# Editing an antibody against a Micrococcaceae ribosome-associated protein

The target is a ribosome-associated protein from Micrococcaceae: MLVGDNRGMSTKSETLAIRDDMIRLGQALKLANVVEDGVEAREAIQAGDIQVNGETETRRGRQLHAGDVITIPELNLDLRIETA

The starting antibody Fv, numbered sequentially along each chain, is: VH: QVQLQQSDAELVKPGASVKISCKASGYKFKIIYIHWVKQKPEQGLEWIGYIRLSTGTPKYNEKFKGKATLTADKSSSTAYMQLNSLTSEDSAVYFCKMQTTKYWGQGTTLTVSS VL: DIVMTQSQKFMSTSLGNRVSVTCKASQNINNKLAWFQQKPGQSPKTLIYSASNRHSGVPDRFTGSGSGTDFTLTINNVQSEDLAEYFCQQHYEDPLTFGGGTKLEIK

Folding the sequences together gives this model.
């Protein structure tokens, strides 16, 4: 799960492995254990707390593919989507 | 309401150890990183390290390895910092804070005095 | 380690004015810069993270700008409650490091 993070503690980069070629943003947050459930995912996304590829994303149905990066600024965390 | 509640001020003798607690509540994300920061008057702020509450996995500023030990109790959402072999240089206010840049605890004053 | 420099330790202003607190990083830190406010006897309070993102509950008169190595916290329409020390912190790489602080006095 963790990718070797040689950039230090201020920015955490993790890999989120998915089995399919696509995952929706809300599901990705649940899979990564960022949120407990779909309600928390929707609330976080709609509040503008989540970025995709550097841009704020407010649609929980946003499709993500390998190479896409979720950023959660409050956590100083990047999640890179990769296929398993 | 996000809250970080730290344990009370400590007065201890040189050579002793102390364990400071930081209880987190009210945060919207399941992932919680608790950072620890030392503040001495006129010497500014120093980052000690962090711990991820869910895994108990710590990371340290090299300067504080051996001085500080970070642990966590996931069931109570509480992080702990133990400071060992205390000297007067360890007298400071110690803050926990949630995430790299977010919420700060109220601080715990440590006084090391003979 | 990344050195964060706040070149002015002390600044004075009057109510209603605009002030700018500057912070310089010893290397490129992208936008990974936070600003904190600390009033006497209190814990720090987060104002800005990622250079320009205002923390919830922080008044609009606080704005952050800059990227790379040069960053600015601007306080518009300074109020009496803004009497505090302001410091920056990089969150780009370990160890996290802080600026030395800028104390704002209101005449």
């Amino acid at each position: 799960m963790l990718v070797g993070d040689n950039r230090g503690m201020s920015t955490k980069s993790e890999t989120l492995a998915i089995r399919d070629d696509m995952i929706r943003l809300g599901q990705a947050l649940k899979l990564a254990n960022v949120v407990e459930d779909g309600v928390e995912a929707r609330e976080a996304i709609q509040a503008g707390d989540i970025q995709v590829n550097g841009e704020t994303e407010t649609r929980r149905g946003r499709q993500l593919h390998a190479g896409d990066v979720i950023t959660i600024p409050e956590l100083n965390l990047d999640l890179r989507i990769e296929t398993a | 309401q996000v809250q970080l509640q730290q344990s009370d001020a400590e007065l201890v003798k040189p050579g002793a150890s102390v364990k400071i607690s930081c209880k987190a509540s009210g945060y919207k994300f399941k992932i919680i990183y608790i950072h620890w920061v030392k503040q001495k008057p006129e010497q500014g702020l120093e980052w000690i390290g962090y711990i991820r509450l869910s895994t108990g996995t710590p990371k340290y500023n090299e300067k504080f390895k051996g001085k500080a030990t970070l642990t966590a109790d996931k069931s109570s959402s509480t992080a702990y910092m133990q400071l060992n072999s205390l000297t007067s240089e360890d007298s400071a206010v110690y803050f926990c804070k949630m995430q790299t840049t977010k919420y700060w605890g109220q601080g715990t004053t440590l006084t090391v005095s003979s | 380690d990344i050195v964060m420099t706040q070149s002015q330790k002390f600044m004075s202003t009057s109510l209603g004015n605009r002030v700018s607190v500057t912070c310089k990083a010893s290397q490129n830190i992208n936008n990974k810069l936070a600003w904190f406010q600390q009033k006497p006897g209190q814990s720090p309070k987060t104002l800005i993270y990622s250079a320009s993102n205002r923390h919830s509950g922080v008044p609009d008169r606080f704005t952050g700008s800059g990227s790379g190595t040069d960053f600015t916290l601007t306080i518009n329409n300074v109020q009496s409650e803004d009497l505090a020390e302001y410091f920056c912190q990089q969150h780009y790489e370990d160890p996290l490091t802080f600026g030395g602080g800028t104390k704002l006095e209101i005449k």

Every structure and binding effect described here comes from computation, not from measurement.

## 1. Light-chain positions 50 and 93

The first mutant combines light-chain S to Y at position 50 with E to P at position 93, and predicted binding is weaker. Originally, S50 in CDR-L2 only grazes target P73, while E93 in CDR-L3 makes a backbone hydrogen bond with target S10. The mutant has no reliable pose, so neither its contacts nor the responsible edit can be identified. The starting design remains the incumbent.

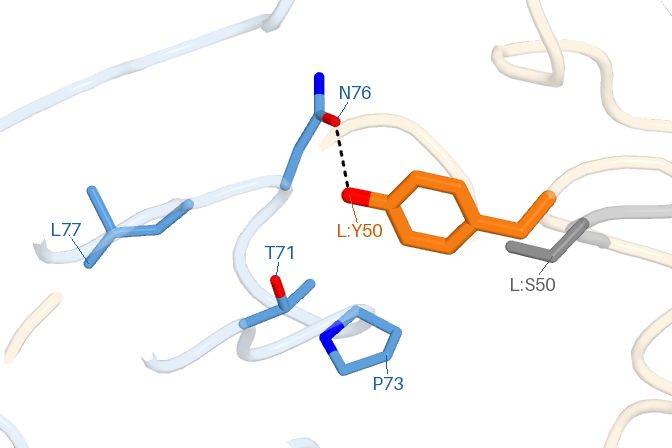
Light-chain S to Y at position 50 near target T71, P73, N76 and L77, with the old side chain gray, the new one orange and the target blue. Dashes in these pictures mark polar contacts in a single prediction; the discussion ignores those that don't recur across predictions.

## 2. Light-chain position 93

Light-chain E to I at position 93 gives stronger predicted binding. The hydrogen bond to target S10 goes, and I93 only brushes target G8, M9 and S10. The benefit may come through its neighbors: light-chain Y92 now packs against target M9, and D94 pairs backbones with target G8. Branched isoleucine favors an extended backbone, which could help align the two loops. This mutant becomes the incumbent.

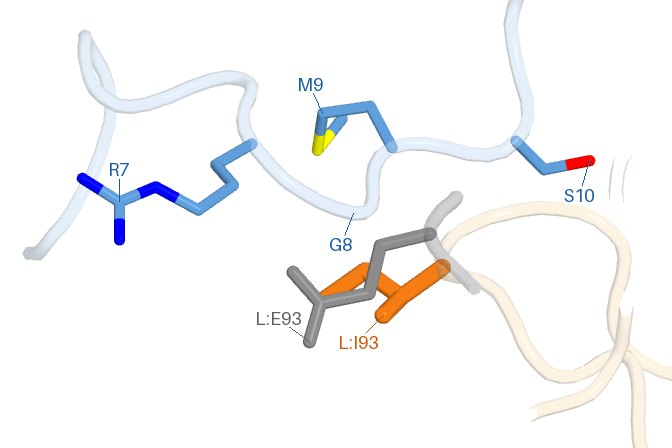
Light-chain E to I at position 93, beside target R7, G8, M9 and S10.

## 3. Light-chain positions 28 and 92

With light-chain N to A at position 28 and Y to I at position 92, predicted binding weakens. Position 28, in CDR-L1, has no lasting target contact in either form. I92 keeps the backbone bond to target S10 but loses the tyrosine's packing on target M9. That loss is a plausible cause, although the edits are not separated and several heavy-chain contacts also shift. Both are dropped.

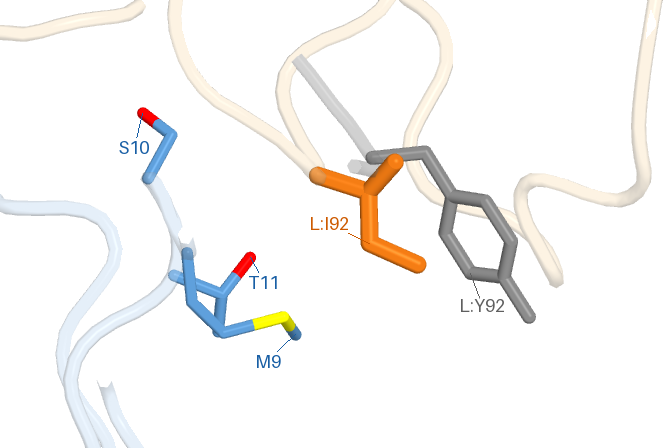
Light-chain Y to I at position 92, with target M9, S10 and T11.

## 4. Heavy-chain position 33 and light-chain position 53

Pairing heavy-chain Y to W at position 33 with light-chain N to R at position 53 strengthens predicted binding. In CDR-H1, the larger ring of W33 keeps the tyrosine's contact with target K12 and also reaches hydrophobic target L77. In CDR-L2, N53 has no steady partner, whereas the longer R53 hydrogen-bonds to the backbone of target G48 and rests on target P73. Either edit could supply the gain, and both are carried forward.

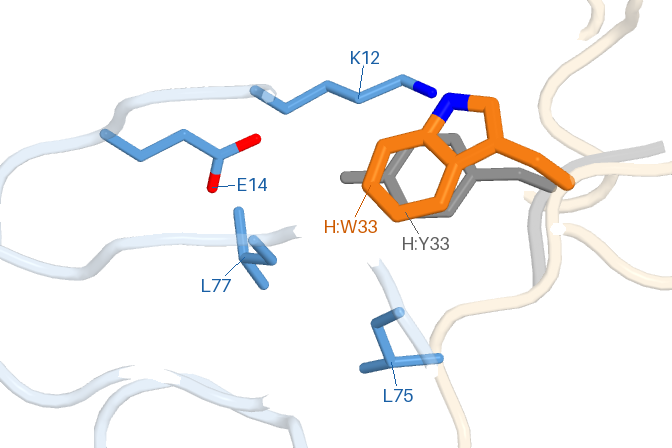
Heavy-chain Y to W at position 33, with target K12, E14, L75 and L77.

## 5. Heavy-chain position 29

Predicted binding is weaker after heavy-chain F to Y at position 29. F29, in CDR-H1, sits among target V34, V35, A44, I72 and L75, a hydrophobic pocket. Tyrosine loses V35 and A44 and meets target E74 instead, while heavy-chain Y27 lets go of target E74 and L75. The pocket seems to have little room for an added polar hydroxyl. F29 stays.

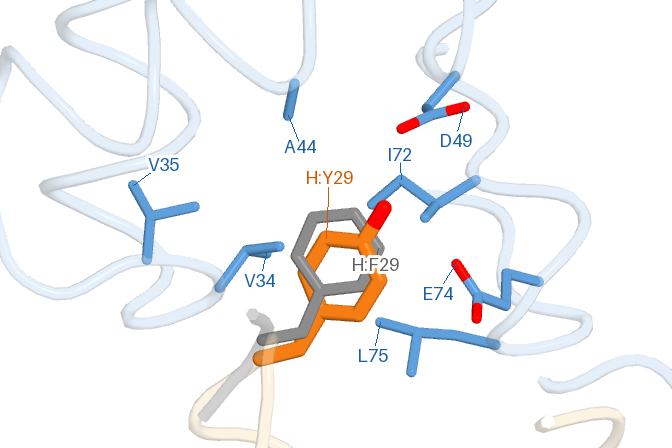
Heavy-chain F to Y at position 29, among target V34, V35, A44, D49, I72, E74 and L75.

## 6. Heavy-chain position 30

Heavy-chain K to D at position 30 makes predicted binding much weaker. K30 pairs backbones with target V34, lies along target V35 and E36, and forms a salt bridge with E36. D30 holds none of these, and heavy-chain Y27 also loses its contacts. Aspartate is probably too short to pack here, and its negative charge would repel E36. The incumbent is unchanged.

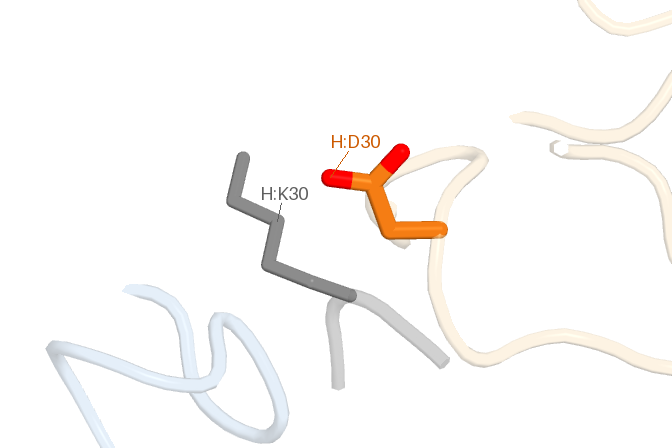
Heavy-chain K to D at position 30, with the old binder overlaid on the new pose and no target residue near enough to draw.

## 7. Light-chain position 94

Light-chain D to E at position 94 leaves predicted binding about the same. Both residues pair backbones with target G8 and pack against target S10, but only aspartate hydrogen-bonds to S10. That bond apparently contributes little, and the backbone pairing tolerates the longer side chain. D94 is retained.

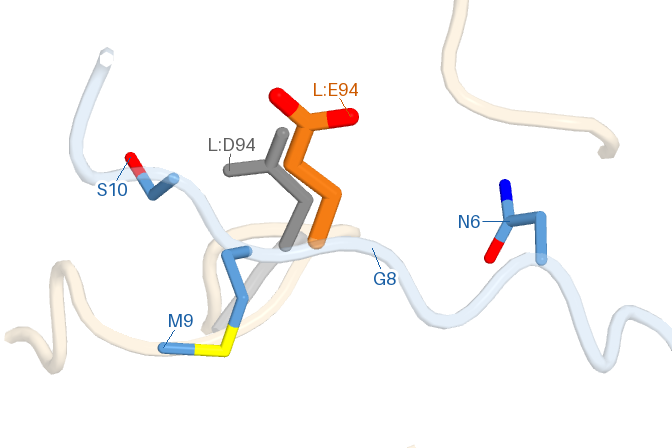
Light-chain D to E at position 94, next to target N6, G8, M9 and S10.

## 8. Heavy-chain position 100

For heavy-chain T to L at position 100, predicted binding is stronger. T100, in CDR-H3, hydrogen-bonds to the backbone of target P73 and E74. Leucine has no hydroxyl to offer, but it bonds backbone to backbone with E74 and packs against that residue. A medium-sized nonpolar side chain seems to fit this surface while letting the main chain do the hydrogen bonding. L100 joins the incumbent.

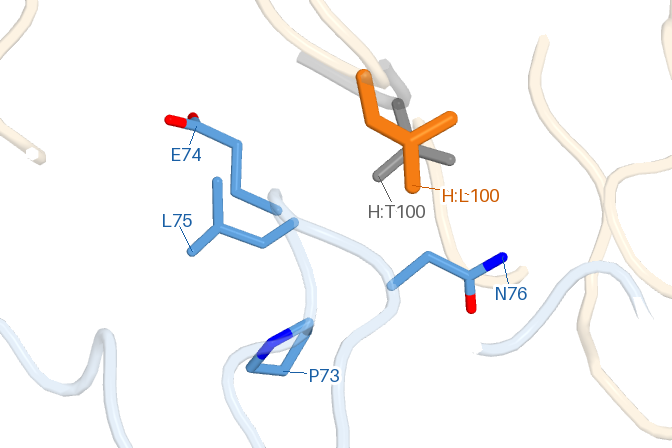
Heavy-chain T to L at position 100, against target P73, E74, L75 and N76.

## 9. Heavy-chain position 100 and light-chain position 91

This mutant carries heavy-chain L to S at position 100 and light-chain H to P at position 91, and its predicted binding is far weaker. S100 gives up both the bond and the packing with target E74 and merely skims target N76. Light-chain H55 loses E74 too. P91, in CDR-L3, keeps the histidine's backbone bond to N76. The contacts implicate the small serine, though proline could also strain its loop. Neither edit is kept.

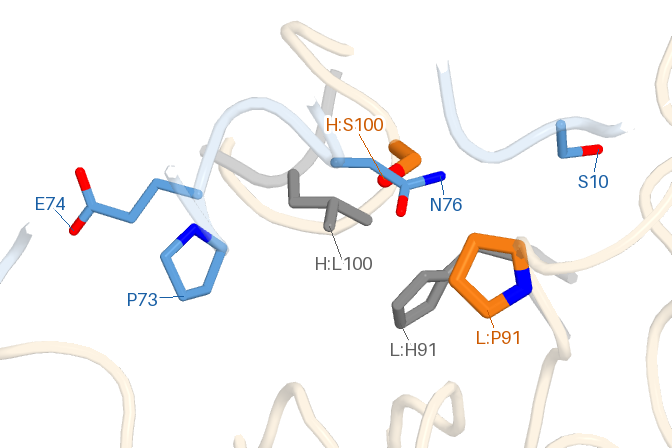
Heavy-chain L to S at position 100 and light-chain H to P at position 91, with target S10, P73, E74 and N76.

## 10. Heavy-chain positions 29 and 101

Heavy-chain F to W at position 29, together with T to F at position 101, weakens predicted binding greatly. W29 keeps the pocket contacts and adds a hydrogen bond to target E74, while position 101 in CDR-H3 shifts from target E74 to P73. Despite some new CDR-H3 contacts, heavy-chain K28 and K30 lose their salt bridges to target E74 and E36, respectively. The extra bulk may displace CDR-H1, but either ring could be responsible. The incumbent stands.

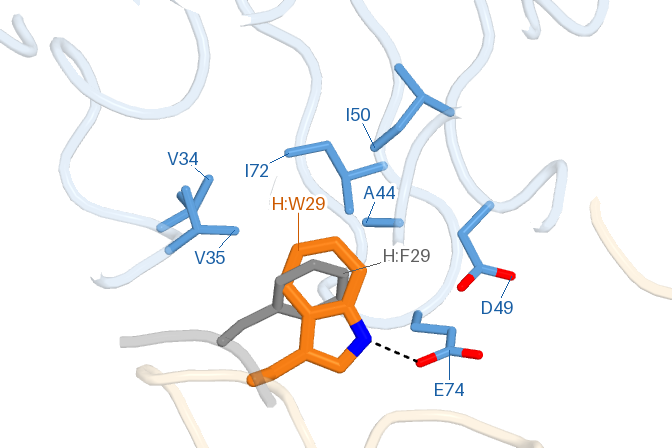
Heavy-chain F to W at position 29, among target V34, V35, A44, D49, I50, I72 and E74.

## 11. Heavy-chain position 101

Changing heavy-chain T to R at position 101 yields weaker predicted binding. Arginine packs on target E74 as threonine does and adds a salt bridge to it, while heavy-chain K30 loses its packing on target N33. These contacts do not readily explain the decline, a reminder that a new charge pair need not help. T101 remains.

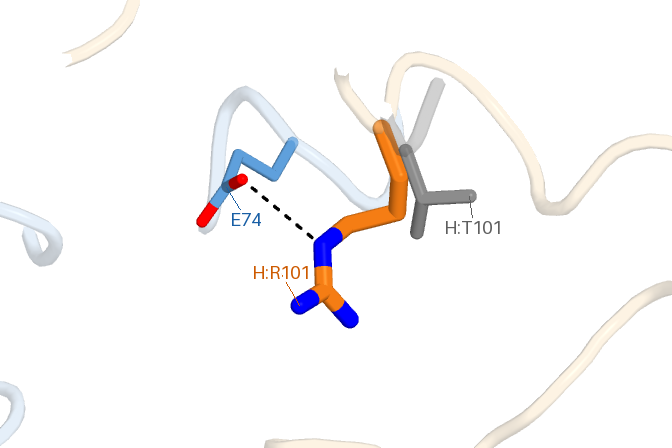
Heavy-chain T to R at position 101, beside target E74.

## 12. Heavy-chain position 29

Predicted binding is much weaker with heavy-chain F to T at position 29. Threonine packs on target V34 and bonds to its backbone, but leaves the rest of the pocket unfilled. Heavy-chain K28 loses its salt bridges to target D49 and E74, and K30 switches its backbone partner from target V34 to N33. This suggests that the phenyl ring anchors the surrounding loop, and F29 is kept.

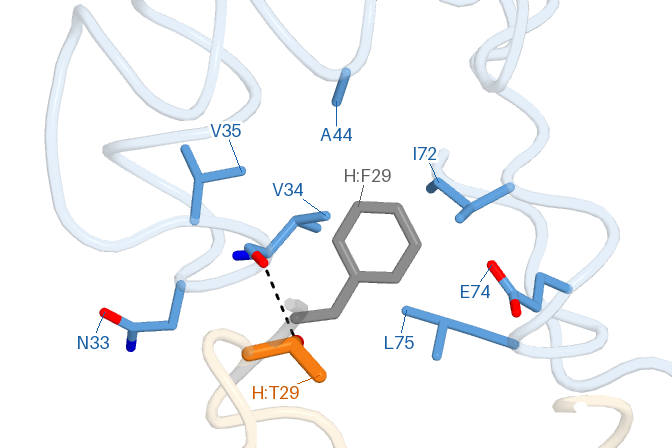
Heavy-chain F to T at position 29, with target N33, V34, V35, A44, I72, E74 and L75.

## 13. Heavy-chain position 99

Heavy-chain Q to E at position 99 produces stronger predicted binding. Q99, in CDR-H3, packs against target L75. Glutamate keeps that contact, extends to target N76 and forms a salt bridge with target K12. Some light-chain hydrogen bonds are lost, and light-chain H91 moves from target N76 to S10. Adding a complementary charge with almost no change in shape probably accounts for the gain. E99 is carried forward.

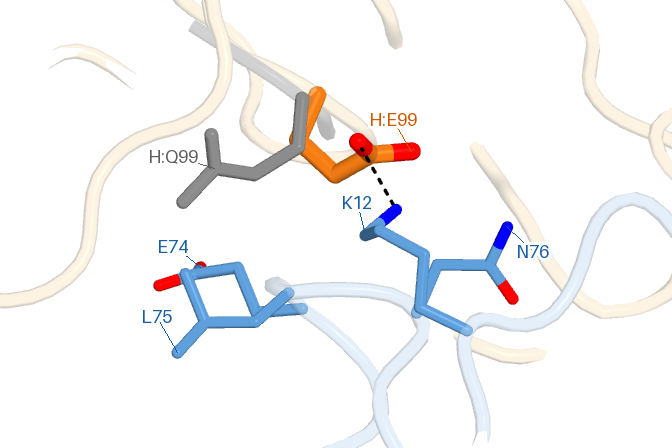
Heavy-chain Q to E at position 99, with target K12, E74, L75 and N76.

## 14. Light-chain position 96

After light-chain L to W at position 96, predicted binding strengthens. L96, in CDR-L3, hardly reaches target S10, whereas W96 hydrogen-bonds to it. Tryptophan is longer and carries a ring NH donor, which likely turns a marginal contact into a useful one. The mutant takes over as the incumbent.

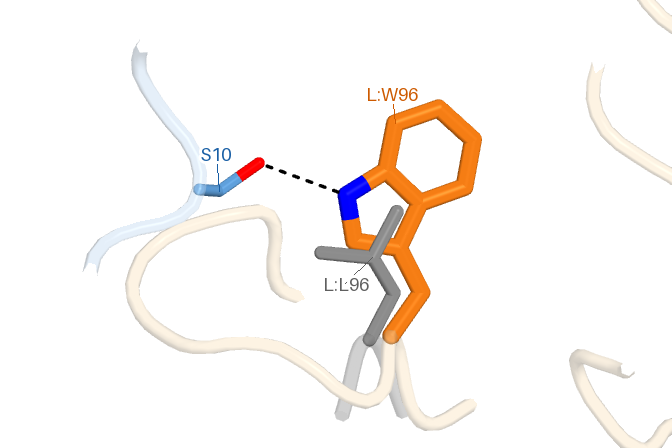
Light-chain L to W at position 96, facing target S10.

## 15. Heavy-chain position 30

Heavy-chain K to L at position 30 makes little difference to predicted binding. Leucine loses the salt bridge to target E36 and the hydrogen bond to target N33, yet keeps the packing along N33 to E36 and the backbone bond to V34. Set beside the aspartate mutant, this suggests that packing and avoiding a negative charge matter more than having a positive one. The incumbent keeps K30.

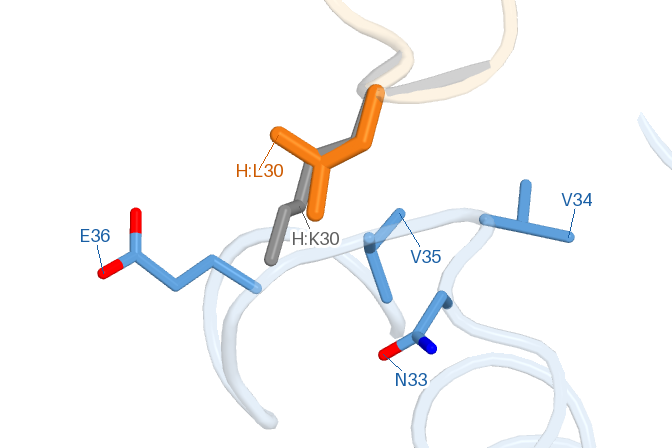
Heavy-chain K to L at position 30, along target N33, V34, V35 and E36.

## 16. Heavy-chain position 100

Heavy-chain L to F at position 100 leaves predicted binding far weaker. In the incumbent, L100 pairs backbones with target E74 and packs on target E74 and N76. The mutant settles into no trustworthy pose, so its contacts are unknown. A rigid ring may be too large for the space that leucine fills. L100 stays.

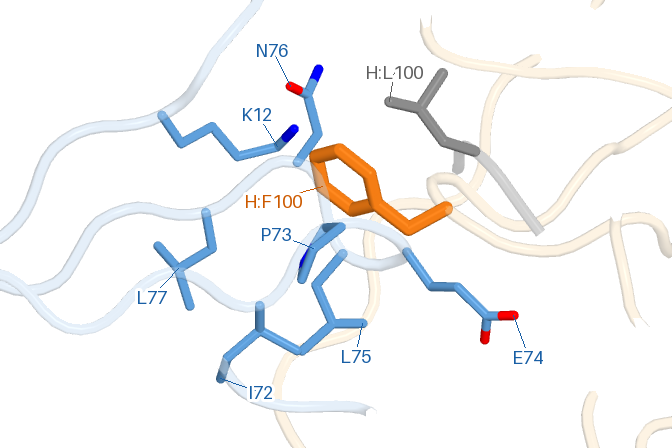
Heavy-chain L to F at position 100, with the mutant overlaid on the earlier pose near target K12, I72, P73, E74, L75, N76 and L77.

## 17. Light-chain position 49

With light-chain Y to H at position 49, predicted binding is essentially unchanged. Either residue at this framework position packs against target P73, so a smaller flat ring seems sufficient. Y49 is retained.

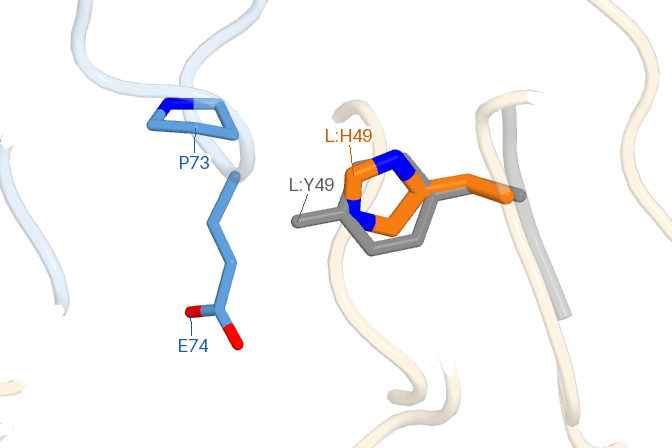
Light-chain Y to H at position 49, near target P73 and E74.

## What this target wants

The best design is the mutant from step 14, with far stronger predicted binding than the start and a confidently modelled interface. It carries heavy-chain W33, E99 and L100 and light-chain R53, I93 and W96.

Its sequence is: VH: QVQLQQSDAELVKPGASVKISCKASGYKFKIIWIHWVKQKPEQGLEWIGYIRLSTGTPKYNEKFKGKATLTADKSSSTAYMQLNSLTSEDSAVYFCKMELTKYWGQGTTLTVSS VL: DIVMTQSQKFMSTSLGNRVSVTCKASQNINNKLAWFQQKPGQSPKTLIYSASRRHSGVPDRFTGSGSGTDFTLTINNVQSEDLAEYFCQQHYIDPWTFGGGTKLEIK

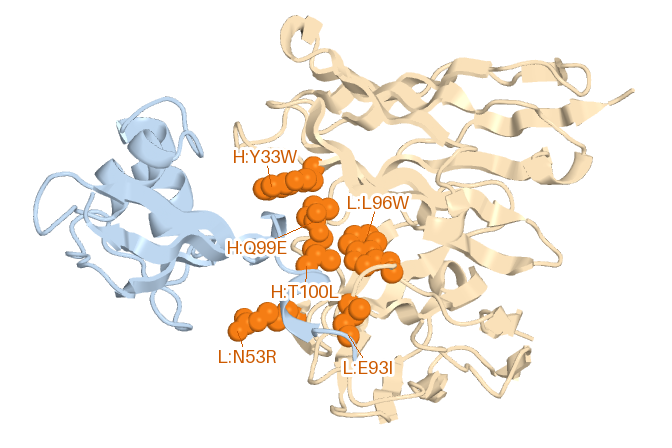
The whole final complex, with the target pale blue, the binder pale orange and side chains that differ from the start as orange spheres.

The predictions favor phenylalanine at heavy-chain position 29, filling the pocket of target V34, V35, A44, I72 and L75. Beside it, heavy-chain K28 pairs with target D49 and E74, and position 30 needs a side chain that can lie along target N33 to E36, either lysine or leucine. In CDR-H3, they favor glutamate at 99 opposite target K12, leucine at 100 against target E74, and a compact threonine at 101. Heavy-chain W33 spans target K12 and L77, but its gain is inseparable from that of light-chain R53, which has no steady contact in the final model.

On the light chain, the favored arrangement lays the CDR-L3 backbone along target G8 to S10, with Y92 on target M9, isoleucine at 93 and tryptophan at 96 bonding to S10. Light-chain positions 49 and 94 tolerate the conservative edits tried.

The predictions argue against tyrosine or threonine at heavy-chain position 29, aspartate at 30, phenylalanine at 100 and arginine at 101. Prolines in CDR-L3, heavy-chain W29, S100 and F101, and light-chain A28, Y50 and I92 appear only in paired edits with weaker predicted binding, so they are suspect but individually untested.